A phenylalanine on a beta strand, followed immediately by an arginine and a glutamate, offers a binder an aromatic ring and both kinds of charge in one small patch. It belongs to our target, an Ssb-like OB-fold single-stranded DNA binding protein from the TACK group of archaea.

Target sequence: MKINELKSGMRRIECQGKIIDIGEVRDVMTKFGETSRVATATLEDESGTIKLSLWNETIDNVKVNDTVKIENGYVTSFREEVQLNSGRYGKLTVIE

Starting binder, 87 residues in three helices: HLSKKDRRILRKIKRIFDREMKIIMRLIKKLRKNFSARLAQTILNAADSLERTIERKSKTLSKAGKRIADQLLYQVEIAKGQVFDLQ

In silico complex, binder last:
């Protein structure tokens, strides 16, 4: 699917694009004291851009200018913007 | 550093978050036992509403205060991900 077609609530998304920006890495503590790391990236294709949430080790494996493919992703609304996520059962693969 | 205004606002935000997340997490537990698309959507709507409330009350926070409110927003996002994982 092209980025401009993504809408909040969509699931089982397959999407490919270029990482043009990766924001600040932030620590998030769960209610049980466990921590996760999150950074918001911007994913671009020929149709537009979307915010992409990178979690944990994925942050370390992705760089600005990488081309990535998301499989079995989902789209949420966050801070009045659509956000693409790979989730626990989705996959983000660096292609180039 | 946090101002007295920031701390006052953040305490109010934390009380709302604690109350609503308790309900959301209990509903996710029910969803895990017996999945229902209606229940899943109800949980997602509640989580979205909680996020909007936190964002609205965060508007006048300093940058440091907003970073603290962001921690709560990301915790709501984690809960939403659990709902999507069950679908």
């Amino acid at each position: 699917m092209k980025i401009n077609e993504l809408k909040s609530g969509m699931r089982r998304i397959e999407c490919q694009g270029k990482i043009i920006d990766i924001g600040e890495v932030r620590d998030v503590m769960t209610k049980f004291g466990e921590t996760s790391r999150v950074a918001t990236a911007t994913l671009e294709d020929e149709s537009g851009t979307i915010k992409l949430s990178l979690w944990n080790e994925t942050i370390d494996n992705v760089k600005v200018n990488d081309t990535v493919k998301i499989e079995n992703g989902y789209v949420t609304s966050f801070r009045e913007e659509v956000q693409l996520n790979s989730g626990r059962y989705g996959k983000l693969t660096v292609i180039e | 550093h946090l101002s007295k205004k920031d701390r006052r606002i953040l305490r109010k935000i934390k009380r709302i978050f604690d109350r609503e997340m308790k309900i959301i997490m209990r509903l996710i537990k029910k969803l895990r036992k017996n999945f229902s698309a209606r229940l899943a959507q109800t949980i997602l709507n509640a989580a979205d509403s909680l996020e909007r409330t936190i964002e609205r009350k965060s508007k006048t926070l300093s940058k440091a205060g907003k970073r603290i409110a962001d921690q709560l927003l990301y915790q709501v996002e984690i809960a939403k991900g659990q709902v999507f994982d069950l679908q």

Every structure and binding effect here is computed, not measured. Each candidate makes swaps in the reference, the best binder so far, and is compared with it.

## Candidate 1: Q75F and E77Q

With Q75F and E77Q on helix 3, predicted affinity decreases. The binder's Phe75 packs against target Met29 and Thr30 but cannot make glutamine's hydrogen bond to the Met29 backbone. Its Gln77 stays on target Phe78 and adds hydrogen bonds to Thr76 and Ser77. The lost bond may outweigh these gains, though neither swap is isolated.

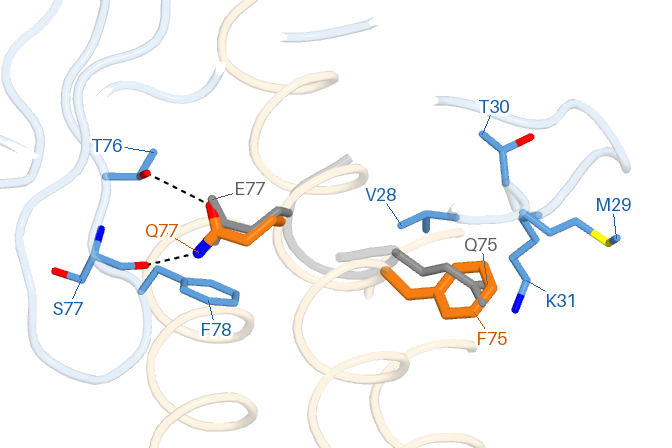
Q75F and E77Q near target Met29 and Phe78, with old side chains gray, new ones orange and target residues blue. Dashes in these pictures mark polar contacts in a single prediction; the text counts only contacts that most of the models share.

## Candidate 2: Q71R and F84S

The modelled interface deteriorates sharply with Q71R and F84S. In the reference, Gln71 hydrogen-bonds to the target's Asp27 backbone, and Phe84 rests on target Tyr74 and Thr76. The candidate cannot be placed reliably, perhaps because serine is too small to replace the ring.

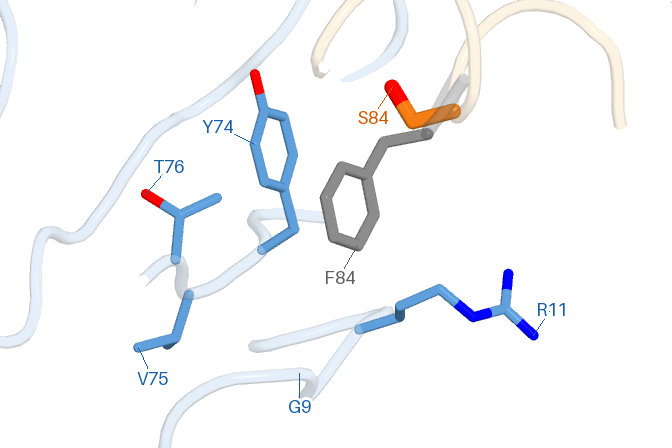
F84S near target Tyr74 and Thr76, overlaid on the reference pose.

## Candidate 3: I78L and D85W

Combining I78L and D85W on helix 3 is predicted to be deleterious. Leucine keeps isoleucine's contact with target Trp55 and adds Thr30. Tryptophan still lies against target Arg88 and Tyr89 but loses aspartate's hydrogen bond to the Arg88 backbone, a plausible cost.

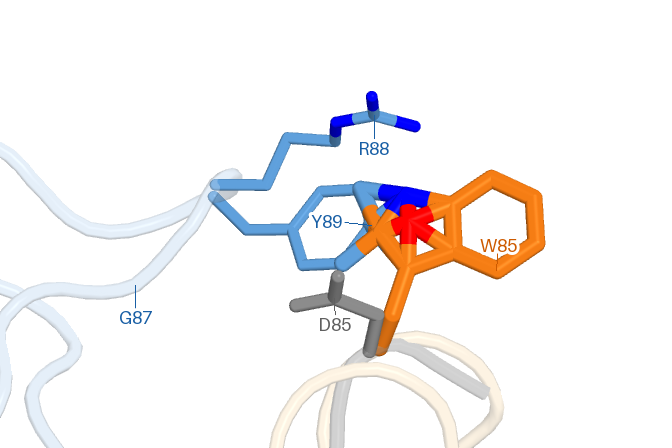
D85W beside target Arg88 and Tyr89.

## Candidate 4: F35P and A37K

F35P, in a loop, and A37K, on helix 2, are together predicted to be neutral. Neither position engages the target consistently, before or after, and the reference stays.

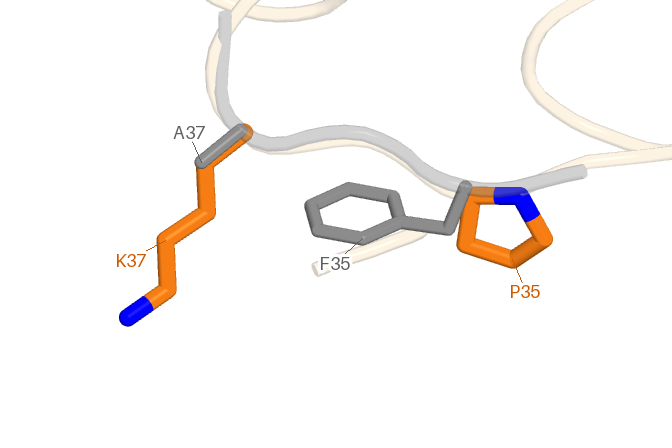
F35P and A37K, with no target residue close enough to draw.

## Candidate 5: L73E and F84I

Predicted affinity decreases steeply with L73E and F84I, and no dependable pose emerges. The binder's Leu73 normally touches target Phe78, where a carboxylate probably fits poorly. Isoleucine also removes the ring facing target Tyr74, so either swap could be responsible.

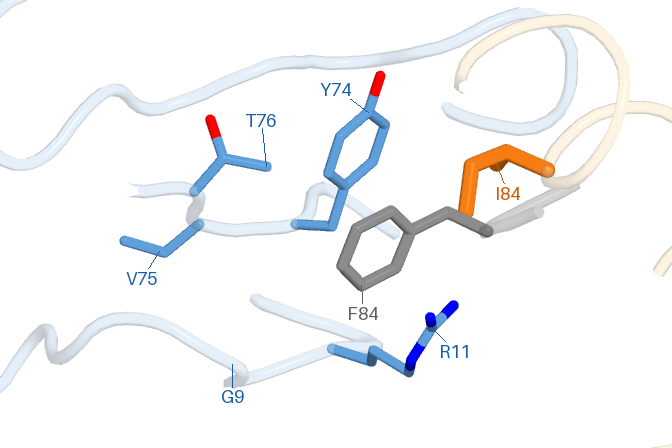
F84I near target Tyr74 and Thr76.

## Candidate 6: E51Q and E77R

After E51Q and E77R, the modelled interface deteriorates. Binder position 51 trades packing on target Phe78 for a hydrogen bond to the Ser77 backbone, while the new arginine bonds to target Ser53 and Gln83. Losses elsewhere may matter more: binder Asp70 releases target Arg26, and binder Lys80 leaves target Thr76 and Ser77.

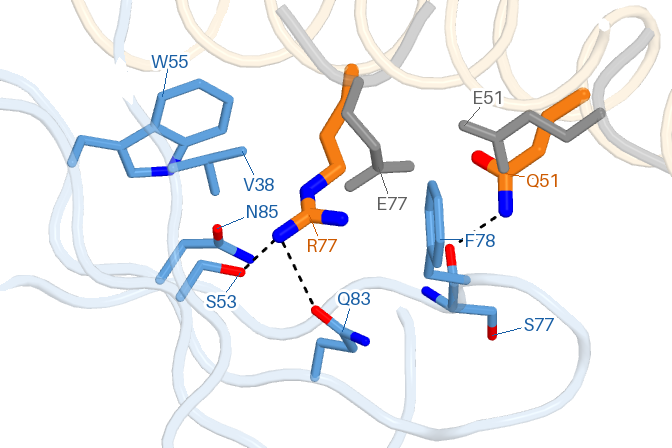
E51Q and E77R around target Ser53, Ser77, Phe78 and Gln83.

## Candidate 7: K14N and E51D

With K14N and E51D, predicted affinity increases. On helix 1, Asn14 hydrogen-bonds to target Lys31, which the old lysine may have repelled. Binder Phe17 and Asp18 also engage Lys31, and binder Met25 meets target Phe32. On helix 2, the shorter Asp51 leaves target Phe78 and only grazes Ser77. Although helix 3 loses some contacts, both swaps carry forward.

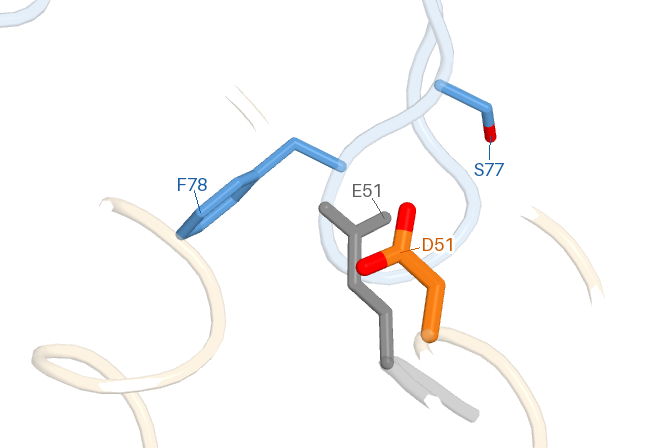
E51D beside target Ser77 and Phe78.

## Candidate 8: E55K and K66L

Pairing E55K with K66L is predicted to be strongly deleterious. The reference's Glu55, on helix 2, lies against target Arg79 and bonds to its backbone, while its Lys66 only brushes that arginine. A positive charge at 55 may repel Arg79, but the new pose is too uncertain to tell.

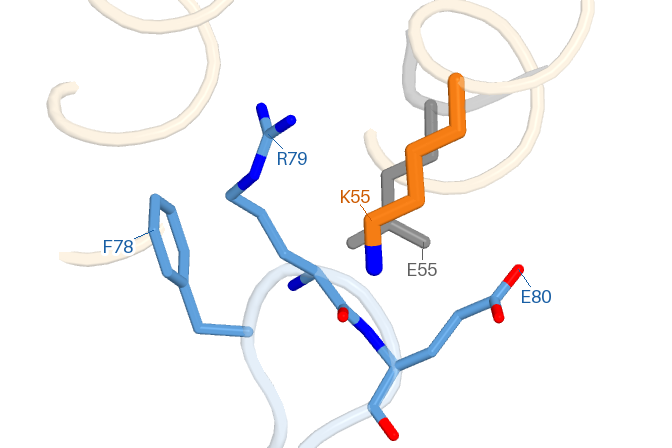
E55K near target Arg79 and Glu80.

## Candidate 9: E55R and F84M

E55R and F84M bring a large decrease in predicted affinity, with no trustworthy placement. Arginine again puts positive charge near target Arg79, and flexible methionine replaces the ring resting on target Arg11 and Tyr74. Both are plausible liabilities.

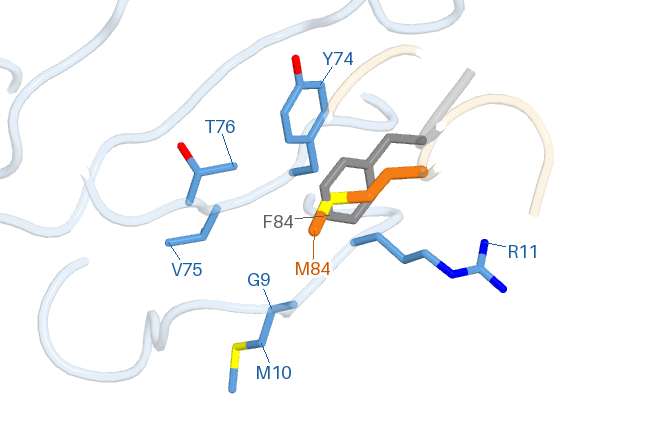
F84M near target Arg11 and Tyr74.

## Candidate 10: E55R and R67L

Under E55R and R67L, the modelled interface deteriorates severely, leaving the pose unresolved. Leucine cannot keep binder Arg67's salt bridge to target Glu24. Still, a positive residue at 55 has now fared badly with three different partners, which suggests it is itself a problem.

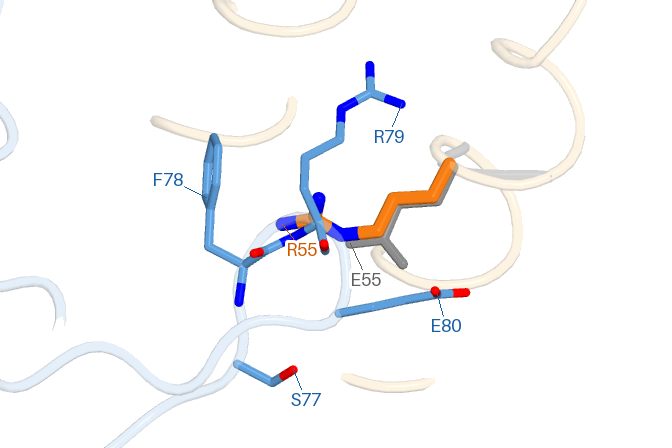
E55R near target Arg79 and Glu80, overlaid on the reference pose.

## Candidate 11: Q71N and Q87Y

The modelled interface improves with Q71N and Q87Y. The shorter amide at binder position 71 moves its hydrogen bond from the target's Asp27 backbone to Arg26. At the binder's tip, Tyr87 packs against target Arg11 without glutamine's hydrogen bond, perhaps benefiting from the attraction between rings and cations. Binder Met21, Arg67 and Gln82 gain contacts too. The credit cannot be divided, and both swaps are kept.

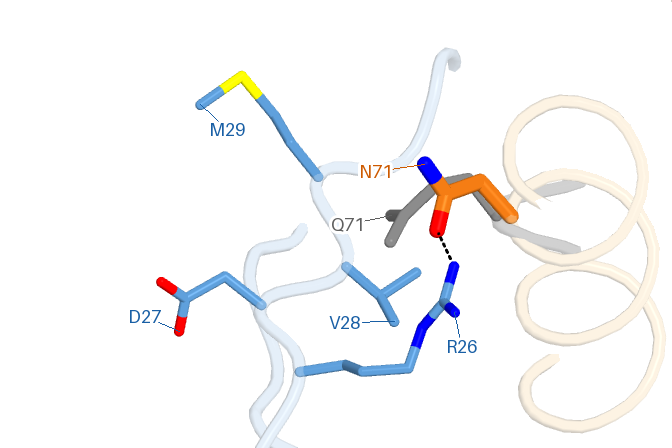
Q71N beside target Arg26 and Asp27.

## Candidate 12: R26K and Y74R

Swapping in R26K and Y74R is predicted to be deleterious. Binder position 26 has no lasting target contact, making 74 the likelier cause. There, arginine retains tyrosine's contacts with target Val28, Val38 and Phe78 and bonds to Thr40, but this hydrophobic patch probably prefers a ring to a charge.

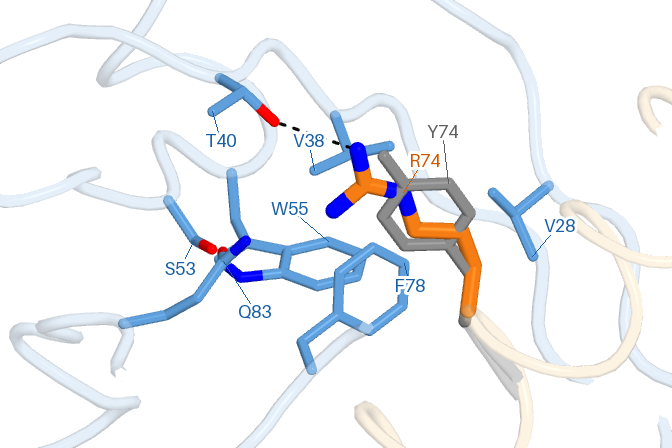
Y74R among target Val28, Val38, Thr40 and Phe78.

## Candidate 13: N71F and Q75T

Predicted affinity decreases greatly with N71F and Q75T. Phenylalanine exchanges a hydrogen bond to target Arg26 for packing on Val28. Threonine hardly reaches the target, losing glutamine's bond to the Lys31 backbone, and binder Asn14 also lets go of Lys31. This stretch seems to need well-placed polar groups.

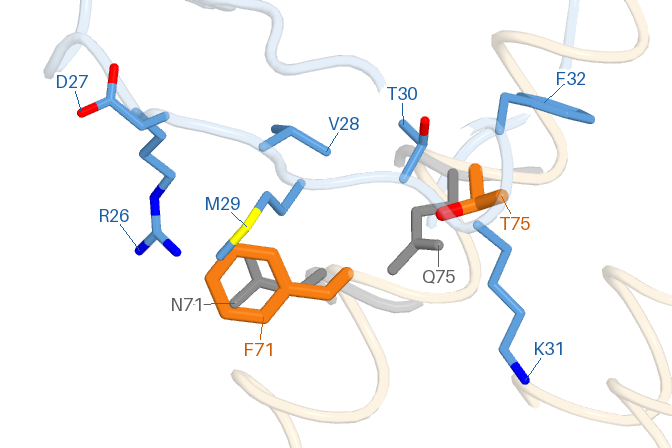
N71F and Q75T along target Arg26 through Phe32.

## Candidate 14: Q82E and Y87Q

Q82E and Y87Q leave predicted affinity about unchanged. Binder position 82 loses its hydrogen bond to target Glu34, while 87 returns from packing against target Arg11 to hydrogen-bonding with it. The effects may be small or may cancel, and neither swap is kept.

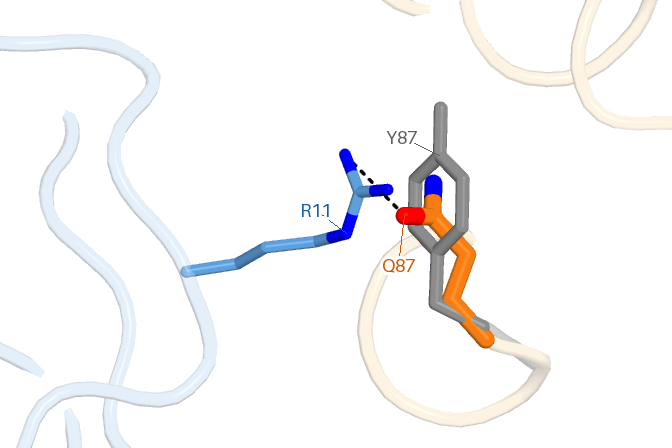
Y87Q beside target Arg11.

## Candidate 15: M25Y and D51K

With M25Y and D51K, the modelled interface deteriorates. Tyrosine keeps methionine's contact with target Phe32, and lysine reaches the target's Ser77 backbone. The cost may be indirect, since binder Glu77 loses its hold on target Thr76 and Phe78.

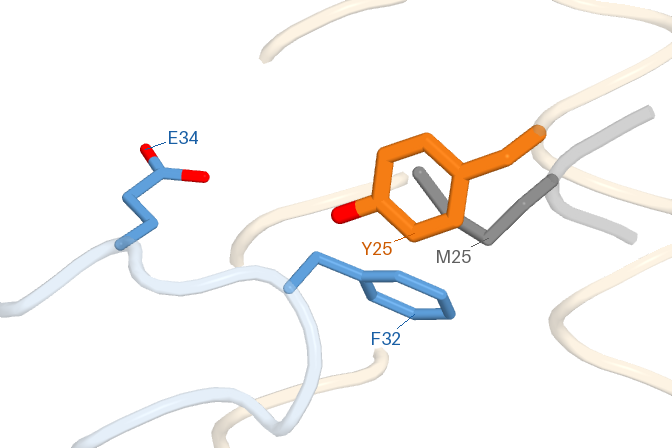
M25Y near target Phe32 and Glu34.

## Candidate 16: E55Y

On its own, E55Y is predicted to be beneficial. Tyrosine gives up glutamate's bond to the target's Arg79 backbone but lies across both Arg79 and Glu80, where an uncharged ring may suit the opposing charges. Along helix 2, Asp51 now bonds to that backbone and touches target Phe78, and binder Arg56 forms a salt bridge with target Glu80. Despite lost contacts at binder Asn14, Met21 and Ser58, this becomes the reference.

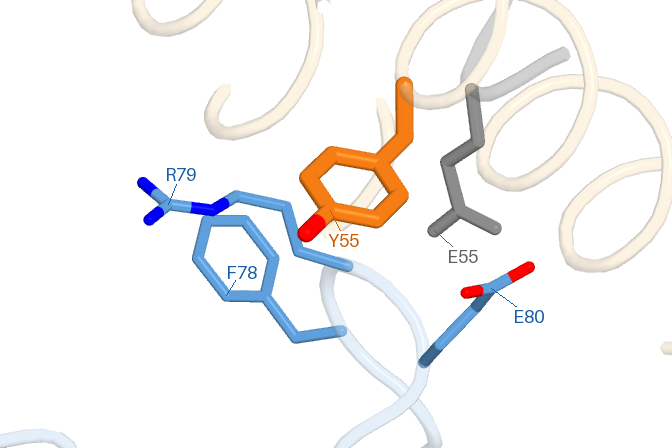
E55Y beside target Phe78, Arg79 and Glu80.

## Candidate 17: D70P

D70P decreases predicted affinity. Proline touches target Arg26 and Arg79 but forfeits aspartate's salt bridge to Arg79. Lacking a backbone NH, it may also strain helix 3.

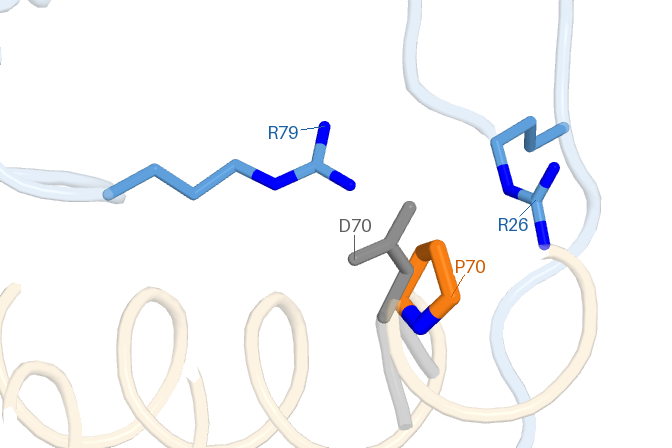
D70P near target Arg26 and Arg79.

## Candidate 18: R26K and D51Q

The combination of R26K and D51Q is predicted to be neutral, so the reference stands. Binder position 26 remains outside the interface. The binder's Gln51 loses the bond to the target's Arg79 backbone and merely skims Ser77 and Phe78, suggesting that aspartate's contacts are dispensable.

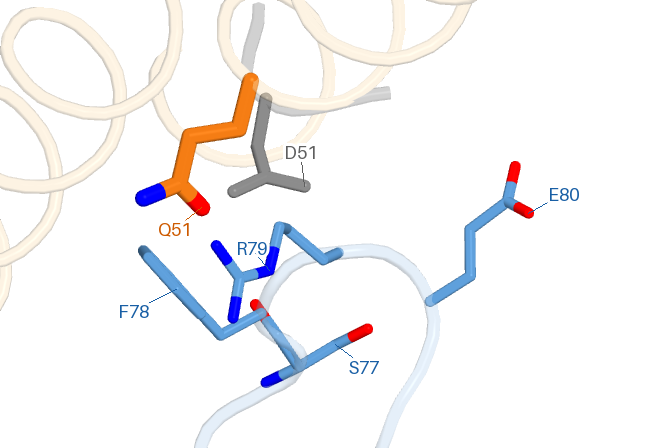
D51Q near target Ser77, Phe78 and Arg79.

## Candidate 19: E77H and F84Y

The modelled interface deteriorates with E77H and F84Y. Histidine moves glutamate's hydrogen bond from target Thr76 to Ser53 and adds packing on Trp55. Tyrosine keeps target Arg11 and Tyr74 but loses Thr76. Looser packing around Thr76 could explain the result, although binder Lys80 now hydrogen-bonds to it.

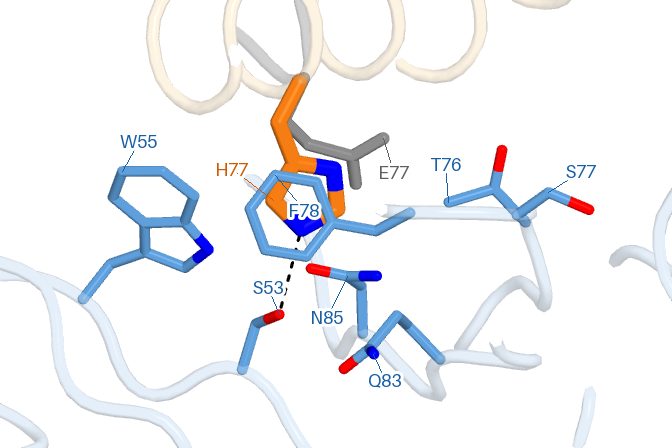
E77H among target Ser53, Trp55, Thr76 and Phe78.

## What the target wants

Candidate 16 is the best overall, carrying K14N, E51D, E55Y, Q71N and Q87Y. Its interface is modelled with confidence and ranks far above the start.

Final sequence: HLSKKDRRILRKINRIFDREMKIIMRLIKKLRKNFSARLAQTILNAADSLDRTIYRKSKTLSKAGKRIADNLLYQVEIAKGQVFDLY

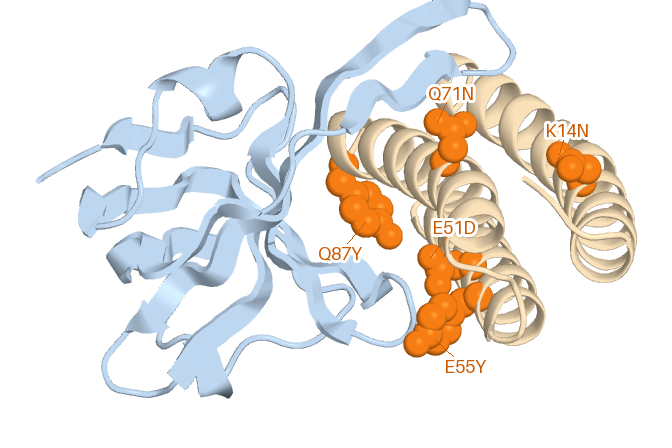
The final complex, with the target pale blue, the binder pale orange and side chains that differ from the start as orange spheres.

The predictions favor a binder whose helix 3 surrounds target Phe78 with hydrophobic Leu73, aromatic Tyr74 and the side chain of Glu77. The same helix sets Ile78 on target Trp55 and Phe84 on target Arg11, Tyr74 and Thr76. Every candidate replacing Phe84 fares worse, though always with a second swap.

Around that core, they favor hydrogen bonds to the target backbone from binder Gln75 and Asp85, and a salt bridge from binder Asp70 to target Arg79. Tyrosine at binder position 55 is the one isolated gain, while asparagines at 14 and 71 have support only from paired swaps. Binder positions 51 and 87 appear to allow some variety.

The predictions disfavor positive charge at binder positions 55 and 74, negative charge at 73, proline at 70, and, at 75 and 85, trading a hydrogen bond to the target backbone for bulk.